Target, an alpha/beta superfamily hydrolase from Natrarchaeobaculum sulfurireducens: MGYFGSSTGAAAALRAATHLQDDVAAVVSRGGRVDLASEVLEDVRAKTLFVVGGADSQVLALNREAAMRLSCEHDVHVVKDAGHRFEGPGELEEVADVATTWFAEAMT

Starting binder, a 115-residue nanobody: QVQLVESGGGLVQAGGSLRLSCAASGFTVSTYPMAWYRQAPGKEREWVAAILYLSGSTKYADSVKGRFTISRDNAKNTVYLQMNSLKPEDTAVYYCYVVLYRAYWGQGTQVTVSA

The site is a target helix carrying Ala61, Arg64, Glu65, Ala67, Met68 and Arg69, a loop containing Leu70, and a strand from His74 to Val78, with Glu42 nearby. The nanobody's CDR1 and CDR2 lie against the helix, CDR3 reaches across to the strand, and framework residues Tyr37 and Trp47 meet the helix's end. Numbering runs sequentially along each chain, without an antibody scheme.

The structures and binding effects here, however plausible, are computed and not measured. Each candidate is compared with its parent, the best design so far. Swaps are always in the binder.

## Candidate 1

Pro33→Arg replaces a ring resting on the target's Arg64, Glu65 and Met68. It comes with Leu54→Glu, beside target Ala61 and Glu65, and Ala103→Tyr, whose backbone bonds to target Asp75. The candidate scores far below the parent, with no reliable placement. Crowding at 33 or repulsion between Glu54 and Glu65 could each contribute.

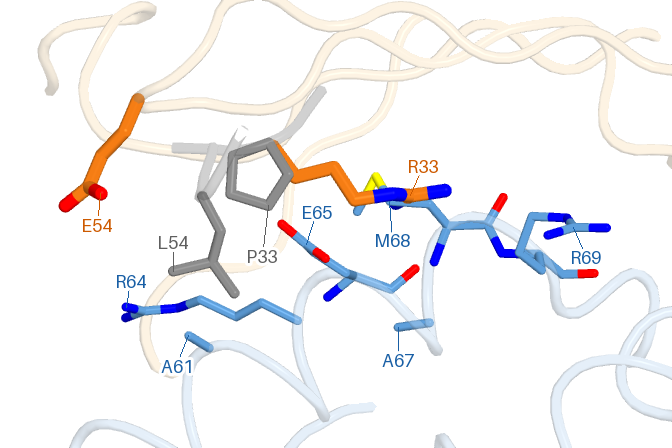
Pro33→Arg and Leu54→Glu, overlaid on the parent's pose near Arg64, Glu65 and Met68, with old side chains gray, new ones orange and target residues blue. These views use one predicted model apiece and draw its polar contacts as dashes; the text counts only contacts that most of the models share.

## Candidate 2

Tyr97→Ala removes a ring that lies against target Met68 and His74 and hydrogen-bonds to the histidine. Tyr101→Phe trims a hydroxyl from the residue paired with target Val78. Predicted affinity decreases sharply, and the binding mode becomes uncertain. The hole left at 97 is the likelier cause, though the swaps are not separated.

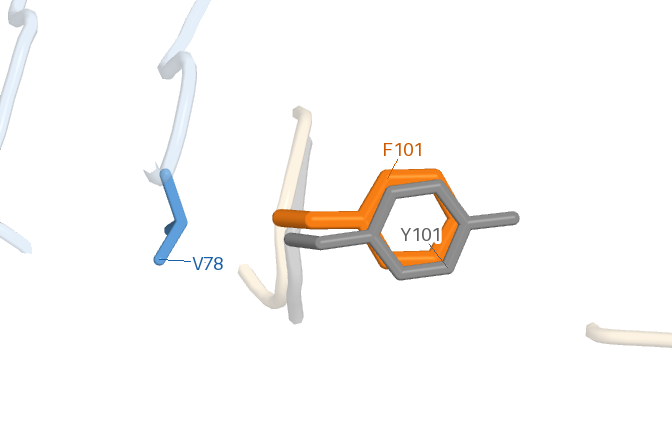
Tyr101→Phe beside target Val78, overlaid on the parent's pose.

## Candidate 3

Tyr32→Ile changes a contact with target Arg64, and Tyr53→Asn a residue whose backbone bonds to target Glu65. The candidate scores level with the parent and is not kept. Ile32 still leans on Arg64, while Asn53 only grazes Glu65. Neither aromatic ring seems essential.

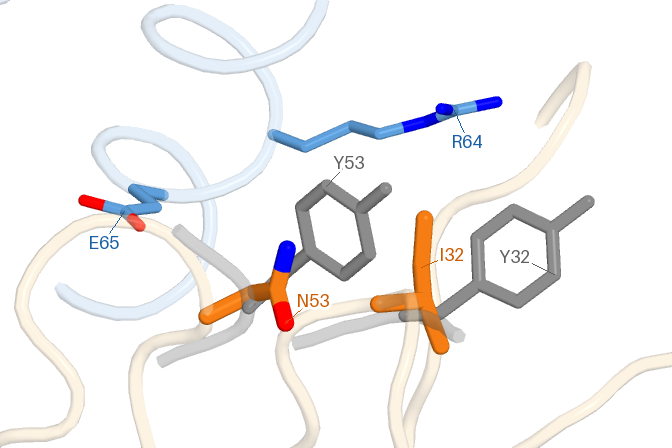
Tyr32→Ile and Tyr53→Asn with target Arg64 and Glu65.

## Candidate 4

Val99→Ile enlarges a side chain nestled among target Arg64, Met68 and Val76. Leu54→Val shortens the one against Ala61 and Glu65, and Tyr101→Gly strips the one against Val78. The calculation strongly disfavors the set and finds no dependable complex. Isoleucine may overfill its niche, or glycine may loosen the backbone that pairs with the strand.

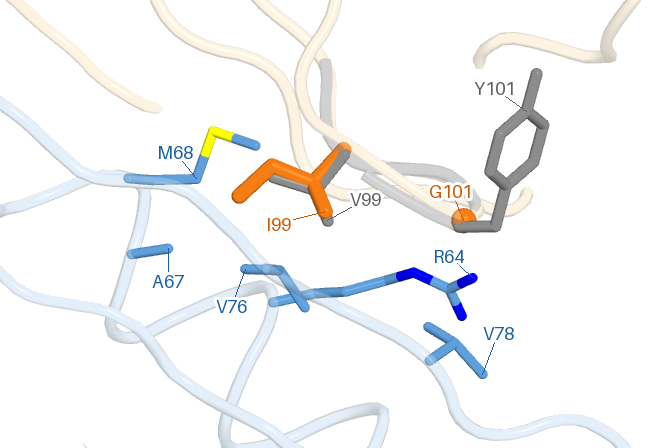
Val99→Ile and Tyr101→Gly with target Arg64, Met68, Val76 and Val78.

## Candidate 5

Val99→Gln puts an amide in that same niche. Met34→Phe and Arg102→Phe alter residues that only brush the target, at Met68 and at Asp75 and Val76 respectively. This is a much poorer predicted binder, with no settled orientation. Glutamine may be too long and polar here, and Phe34 could disturb the nanobody's own core.

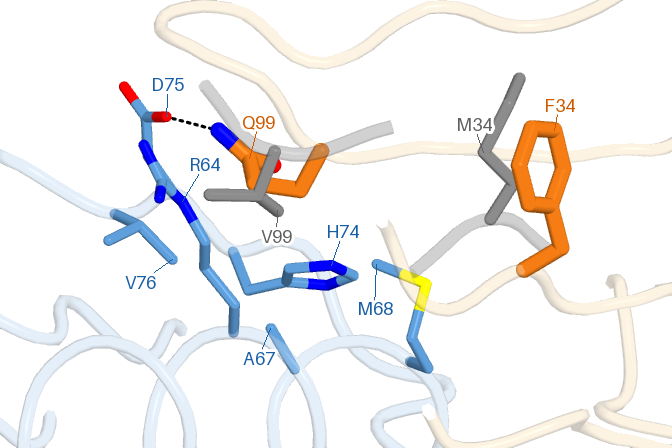
Val99→Gln and Met34→Phe with target Arg64, Met68 and Val76.

## Candidate 6

Leu52→Ser replaces a hydrocarbon lying against target Glu65, and Tyr101→Asp removes the ring on target Val78. Predicted affinity increases, and this becomes the parent.

Ser52 hydrogen-bonds to Glu65, plausibly a better partner for a carboxylate than leucine. Asp101 keeps the backbone pairing with Val78, so that bond needs no ring. The pair shares the credit, and the gain comes even though binder Leu54 loses its contacts and binder Lys59 approaches the like-charged target Arg69.

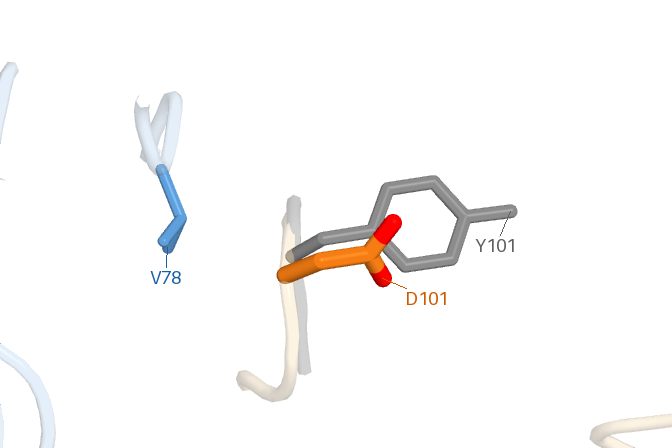
Tyr101→Asp beside target Val78.

## Candidate 7

Val99→Glu comes alone, at the residue that bonds through its backbone to target Arg64 and fits against Met68 and Val76. The candidate scores far below the parent and cannot be placed with confidence. A salt bridge to Arg64 might look attractive, but the niche probably cannot accommodate a long, charged group. Together with the isoleucine and glutamine variants, this suggests a snug space suited to valine.

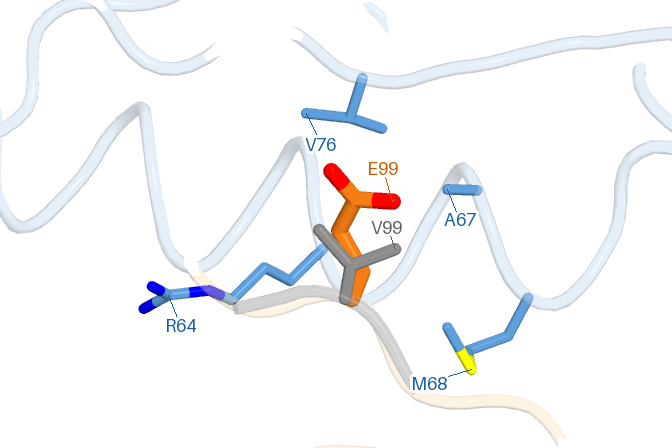
Val99→Glu among target Arg64, Ala67, Met68 and Val76, overlaid on the parent's pose.

## Candidate 8

Pro33→Leu, Ala50→Val and Leu100→Phe all add bulk. Pro33 sits on the target helix, Ala50 skims Met68, and Leu100 makes a backbone bond to Arg64. The calculation heavily disfavors the combination, leaving the complex ill defined. Larger groups around Met68 may hold the surfaces apart, but no single swap can be blamed.

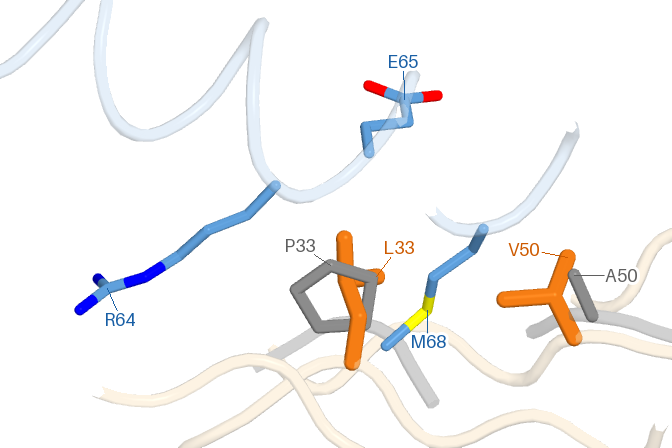
Pro33→Leu and Ala50→Val with target Arg64, Glu65 and Met68.

## Candidate 9

Pro33→Lys puts a positive charge where the ring meets target Arg64, Glu65 and Met68. Lys59→Glu reverses the charge near target Arg69. The result is a poorer predicted binder.

Both salt bridges form, Lys33 with Glu65 and Glu59 with Arg69. However, position 33 leaves Arg64, and the framework slips: binder Tyr37 loses its packing on Leu70, and Trp47 loses Glu42 and its bond to the Met68 backbone. Exposed ion pairs apparently do not repay the loss of fit.

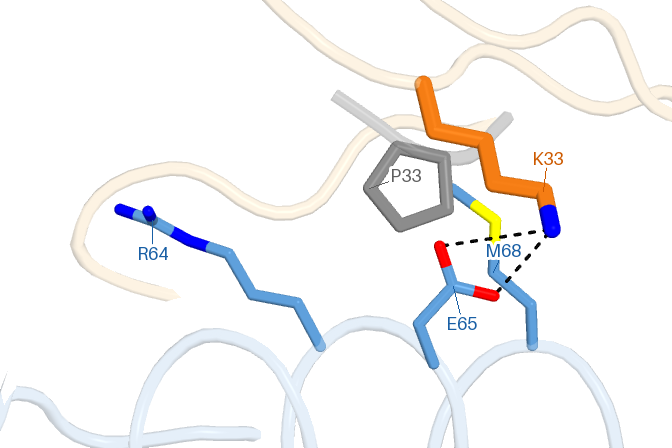
Pro33→Lys with target Arg64, Glu65 and Met68.

## Candidate 10

Tyr53→Val changes a residue that, in this parent, makes only glancing contact with target Glu65. The calculation favors it, and it is carried forward.

The backbone at 53 bonds to Glu65 again, and binder Leu54 recovers its own backbone bond to Glu65 and its packing on Ala61 and Glu65. Valine's branched side chain probably acts indirectly, shaping CDR2 so that its backbone faces the carboxylate.

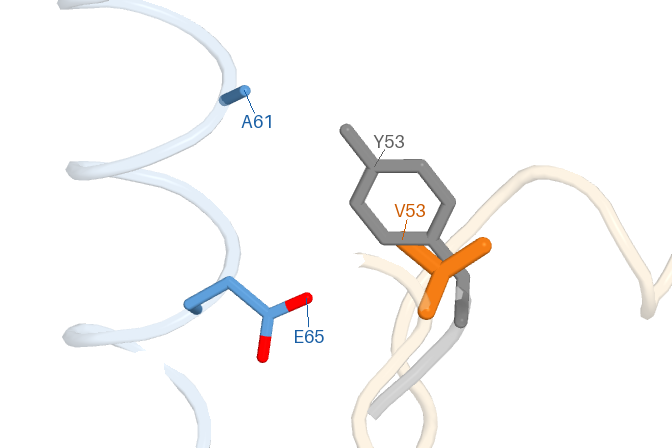
Tyr53→Val with target Ala61 and Glu65.

## Candidate 11

Val98→Thr adds a hydroxyl to a residue on the fringe of target Met68. Predicted affinity is essentially unchanged, and the parent stays. Threonine has much the same shape and makes the same marginal contact, which may explain the indifference.

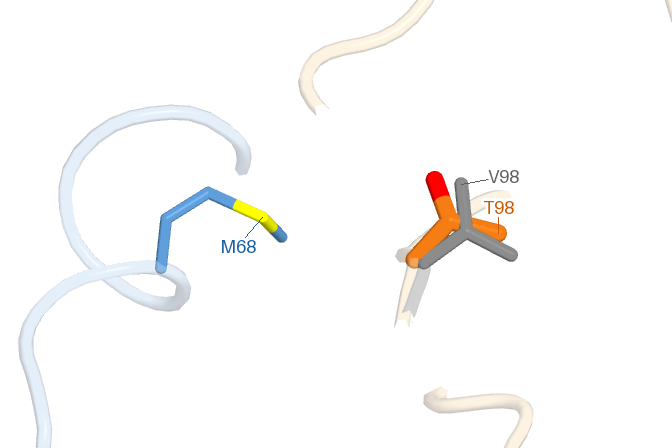
Val98→Thr near target Met68.

## Candidate 12

Pro33→Asp brings an acid to the position touching target Arg64, Glu65 and Met68. Ser52→Leu and Asp101→Tyr restore the starting residues against Glu65 and Val78. The candidate scores far below the parent.

Asp33 retains only Met68, Leu52 cannot hydrogen-bond through its side chain, and binder Val53 and Leu54 lose their backbone bonds to Glu65. Tyr101 still pairs with Val78. A new salt bridge from binder Arg102 to target Asp75 and extra framework packing on Met68 evidently do not make up for the weakened hold on Glu65.

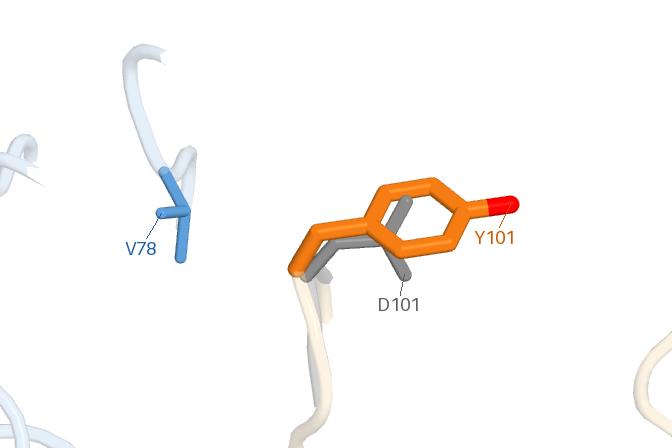
Asp101→Tyr beside target Val78.

## Candidate 13

Val53→Arg, Leu100→Phe and Asp101→Asn change residues whose backbones bond to target Glu65, Arg64 and Val78, respectively. Predicted affinity decreases steeply. Those bonds all survive, but binder Leu54 comes away from Ala61 and Glu65. That hints at a displaced CDR2, although the contacts hardly explain so large a drop.

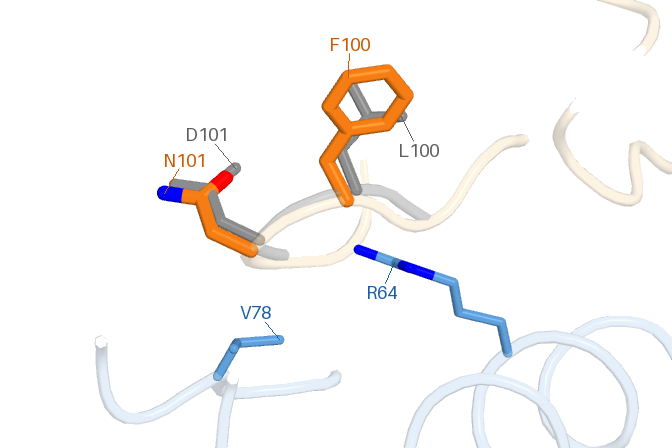
Asp101→Asn and Leu100→Phe with target Val78 and Arg64.

## Candidate 14

Ser52→Leu and Val53→Phe enlarge two neighbors that hydrogen-bond to target Glu65, by side chain and backbone respectively. The calculation disfavors the pair. Leu52 merely rests on Glu65, Phe53 scarcely reaches it, and binder Leu54 loses target Ala61. Although Lys59 moves away from Arg69, trading hydrogen bonds to a carboxylate for hydrophobic bulk seems a poor exchange.

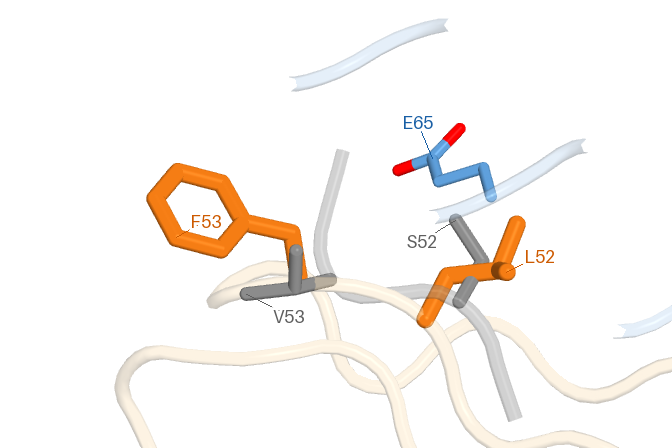
Ser52→Leu and Val53→Phe with target Glu65.

## Candidate 15

Val98→Thr returns at the edge of target Met68. It is joined by Leu100→Ile, whose backbone bonds to Arg64, and Ala103→Ser, which touches Asp75 and bonds to it through the backbone. This is a better predicted binder, and all three swaps pass into the new parent.

Ser103 adds a side-chain hydrogen bond to Asp75, Ile100 keeps the bond to Arg64, and binder Tyr97 gains contact with target Ala67. Thr98 remains peripheral and was neutral alone. The serine hydroxyl is the most visible explanation, but its effect is not separated from that of Ile100.

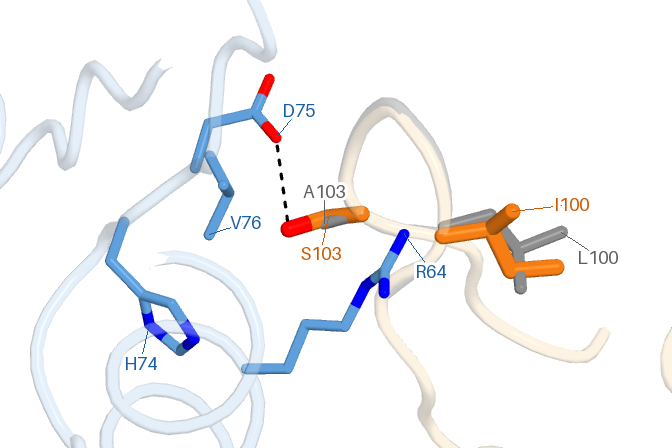
Ala103→Ser and Leu100→Ile with target Asp75 and Arg64.

## Candidate 16

Tyr97→Gln replaces the ring that spans target Ala67, Met68 and His74 and hydrogen-bonds to His74. The candidate scores below the parent. Glutamine keeps the hydrogen bond and the Met68 contact but no longer packs against Ala67 or His74. The ring's broad surface therefore seems to matter, as the earlier alanine variant also hinted.

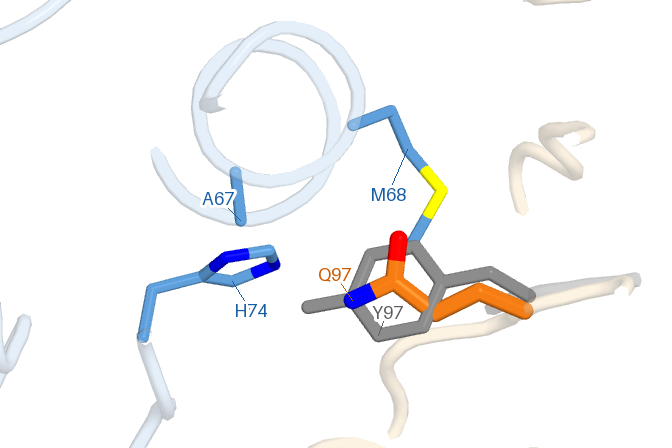
Tyr97→Gln with target Ala67, Met68 and His74.

## Candidate 17

Asp101→His, Arg102→Phe and Ser103→Gly rewrite the stretch along the target strand, where Asp101 pairs with Val78, Arg102 lightly touches Asp75 and Val76, and Ser103 bonds to Asp75. The calculation strongly disfavors the candidate and gives no trustworthy arrangement. Losing the hydroxyl and loosening the backbone at 103 could contribute, as could either new ring.

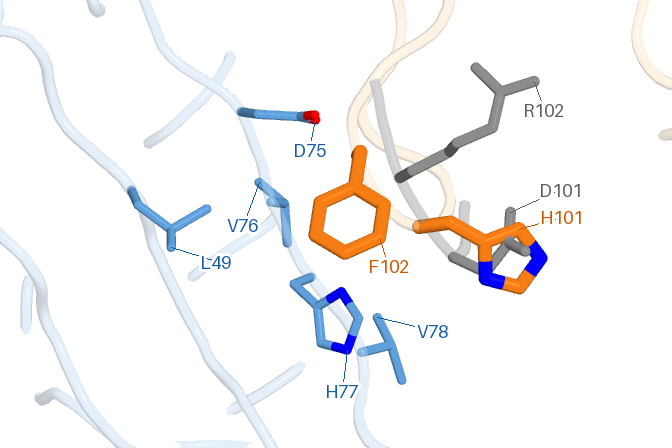
Asp101→His and Arg102→Phe along target Asp75 to Val78, overlaid on the parent's pose.

The best design overall is candidate 15: QVQLVESGGGLVQAGGSLRLSCAASGFTVSTYPMAWYRQAPGKEREWVAAISVLSGSTKYADSVKGRFTISRDNAKNTVYLQMNSLKPEDTAVYYCYTVIDRSYWGQGTQVTVSA

It carries Leu52→Ser, Tyr53→Val, Val98→Thr, Leu100→Ile, Tyr101→Asp and Ala103→Ser. It scores far above the starting nanobody, and its interface is modelled with confidence.

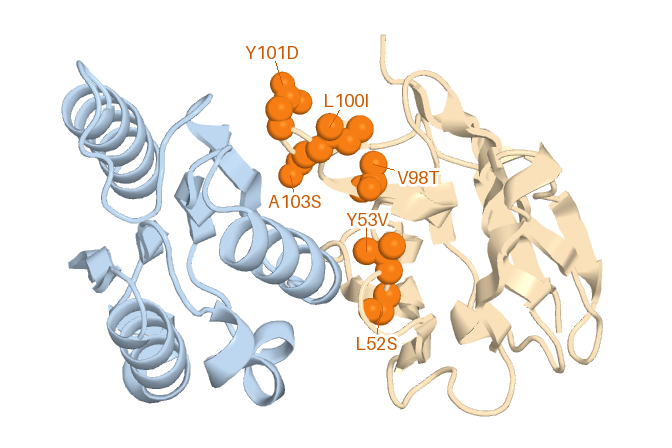
The final complex, target pale blue and binder pale orange, with side chains that differ from the start as orange spheres.

The predictions favor a close, mostly nonpolar fit around target Met68. The binder supplies a compact Pro33, a small Ala35, Val99 in the niche beside Val76, and an aromatic Tyr97 reaching His74. Framework residues Tyr37 and Trp47 hold the backbone at the helix's end.

Around that center, the favored designs offer the target's acids small hydrogen-bond donors: Ser52 for Glu65 and Ser103 for Asp75. Val53 appears to help the CDR2 backbone engage Glu65 and seat Leu54 on Ala61. In CDR3, backbone bonds run from positions 99 and 100 to Arg64 and from 101 to Val78, where aspartate serves without a ring. Positions 32 and 98 look tolerant of the substitutions tried.

The predictions argue against charge or extra length at 99, losing the ring at 97, and adding bulk at 52 and 53. Every candidate replacing Pro33 also scores lower, though always alongside other swaps. Above all, they discourage gaining salt bridges at the expense of existing packing and hydrogen bonds.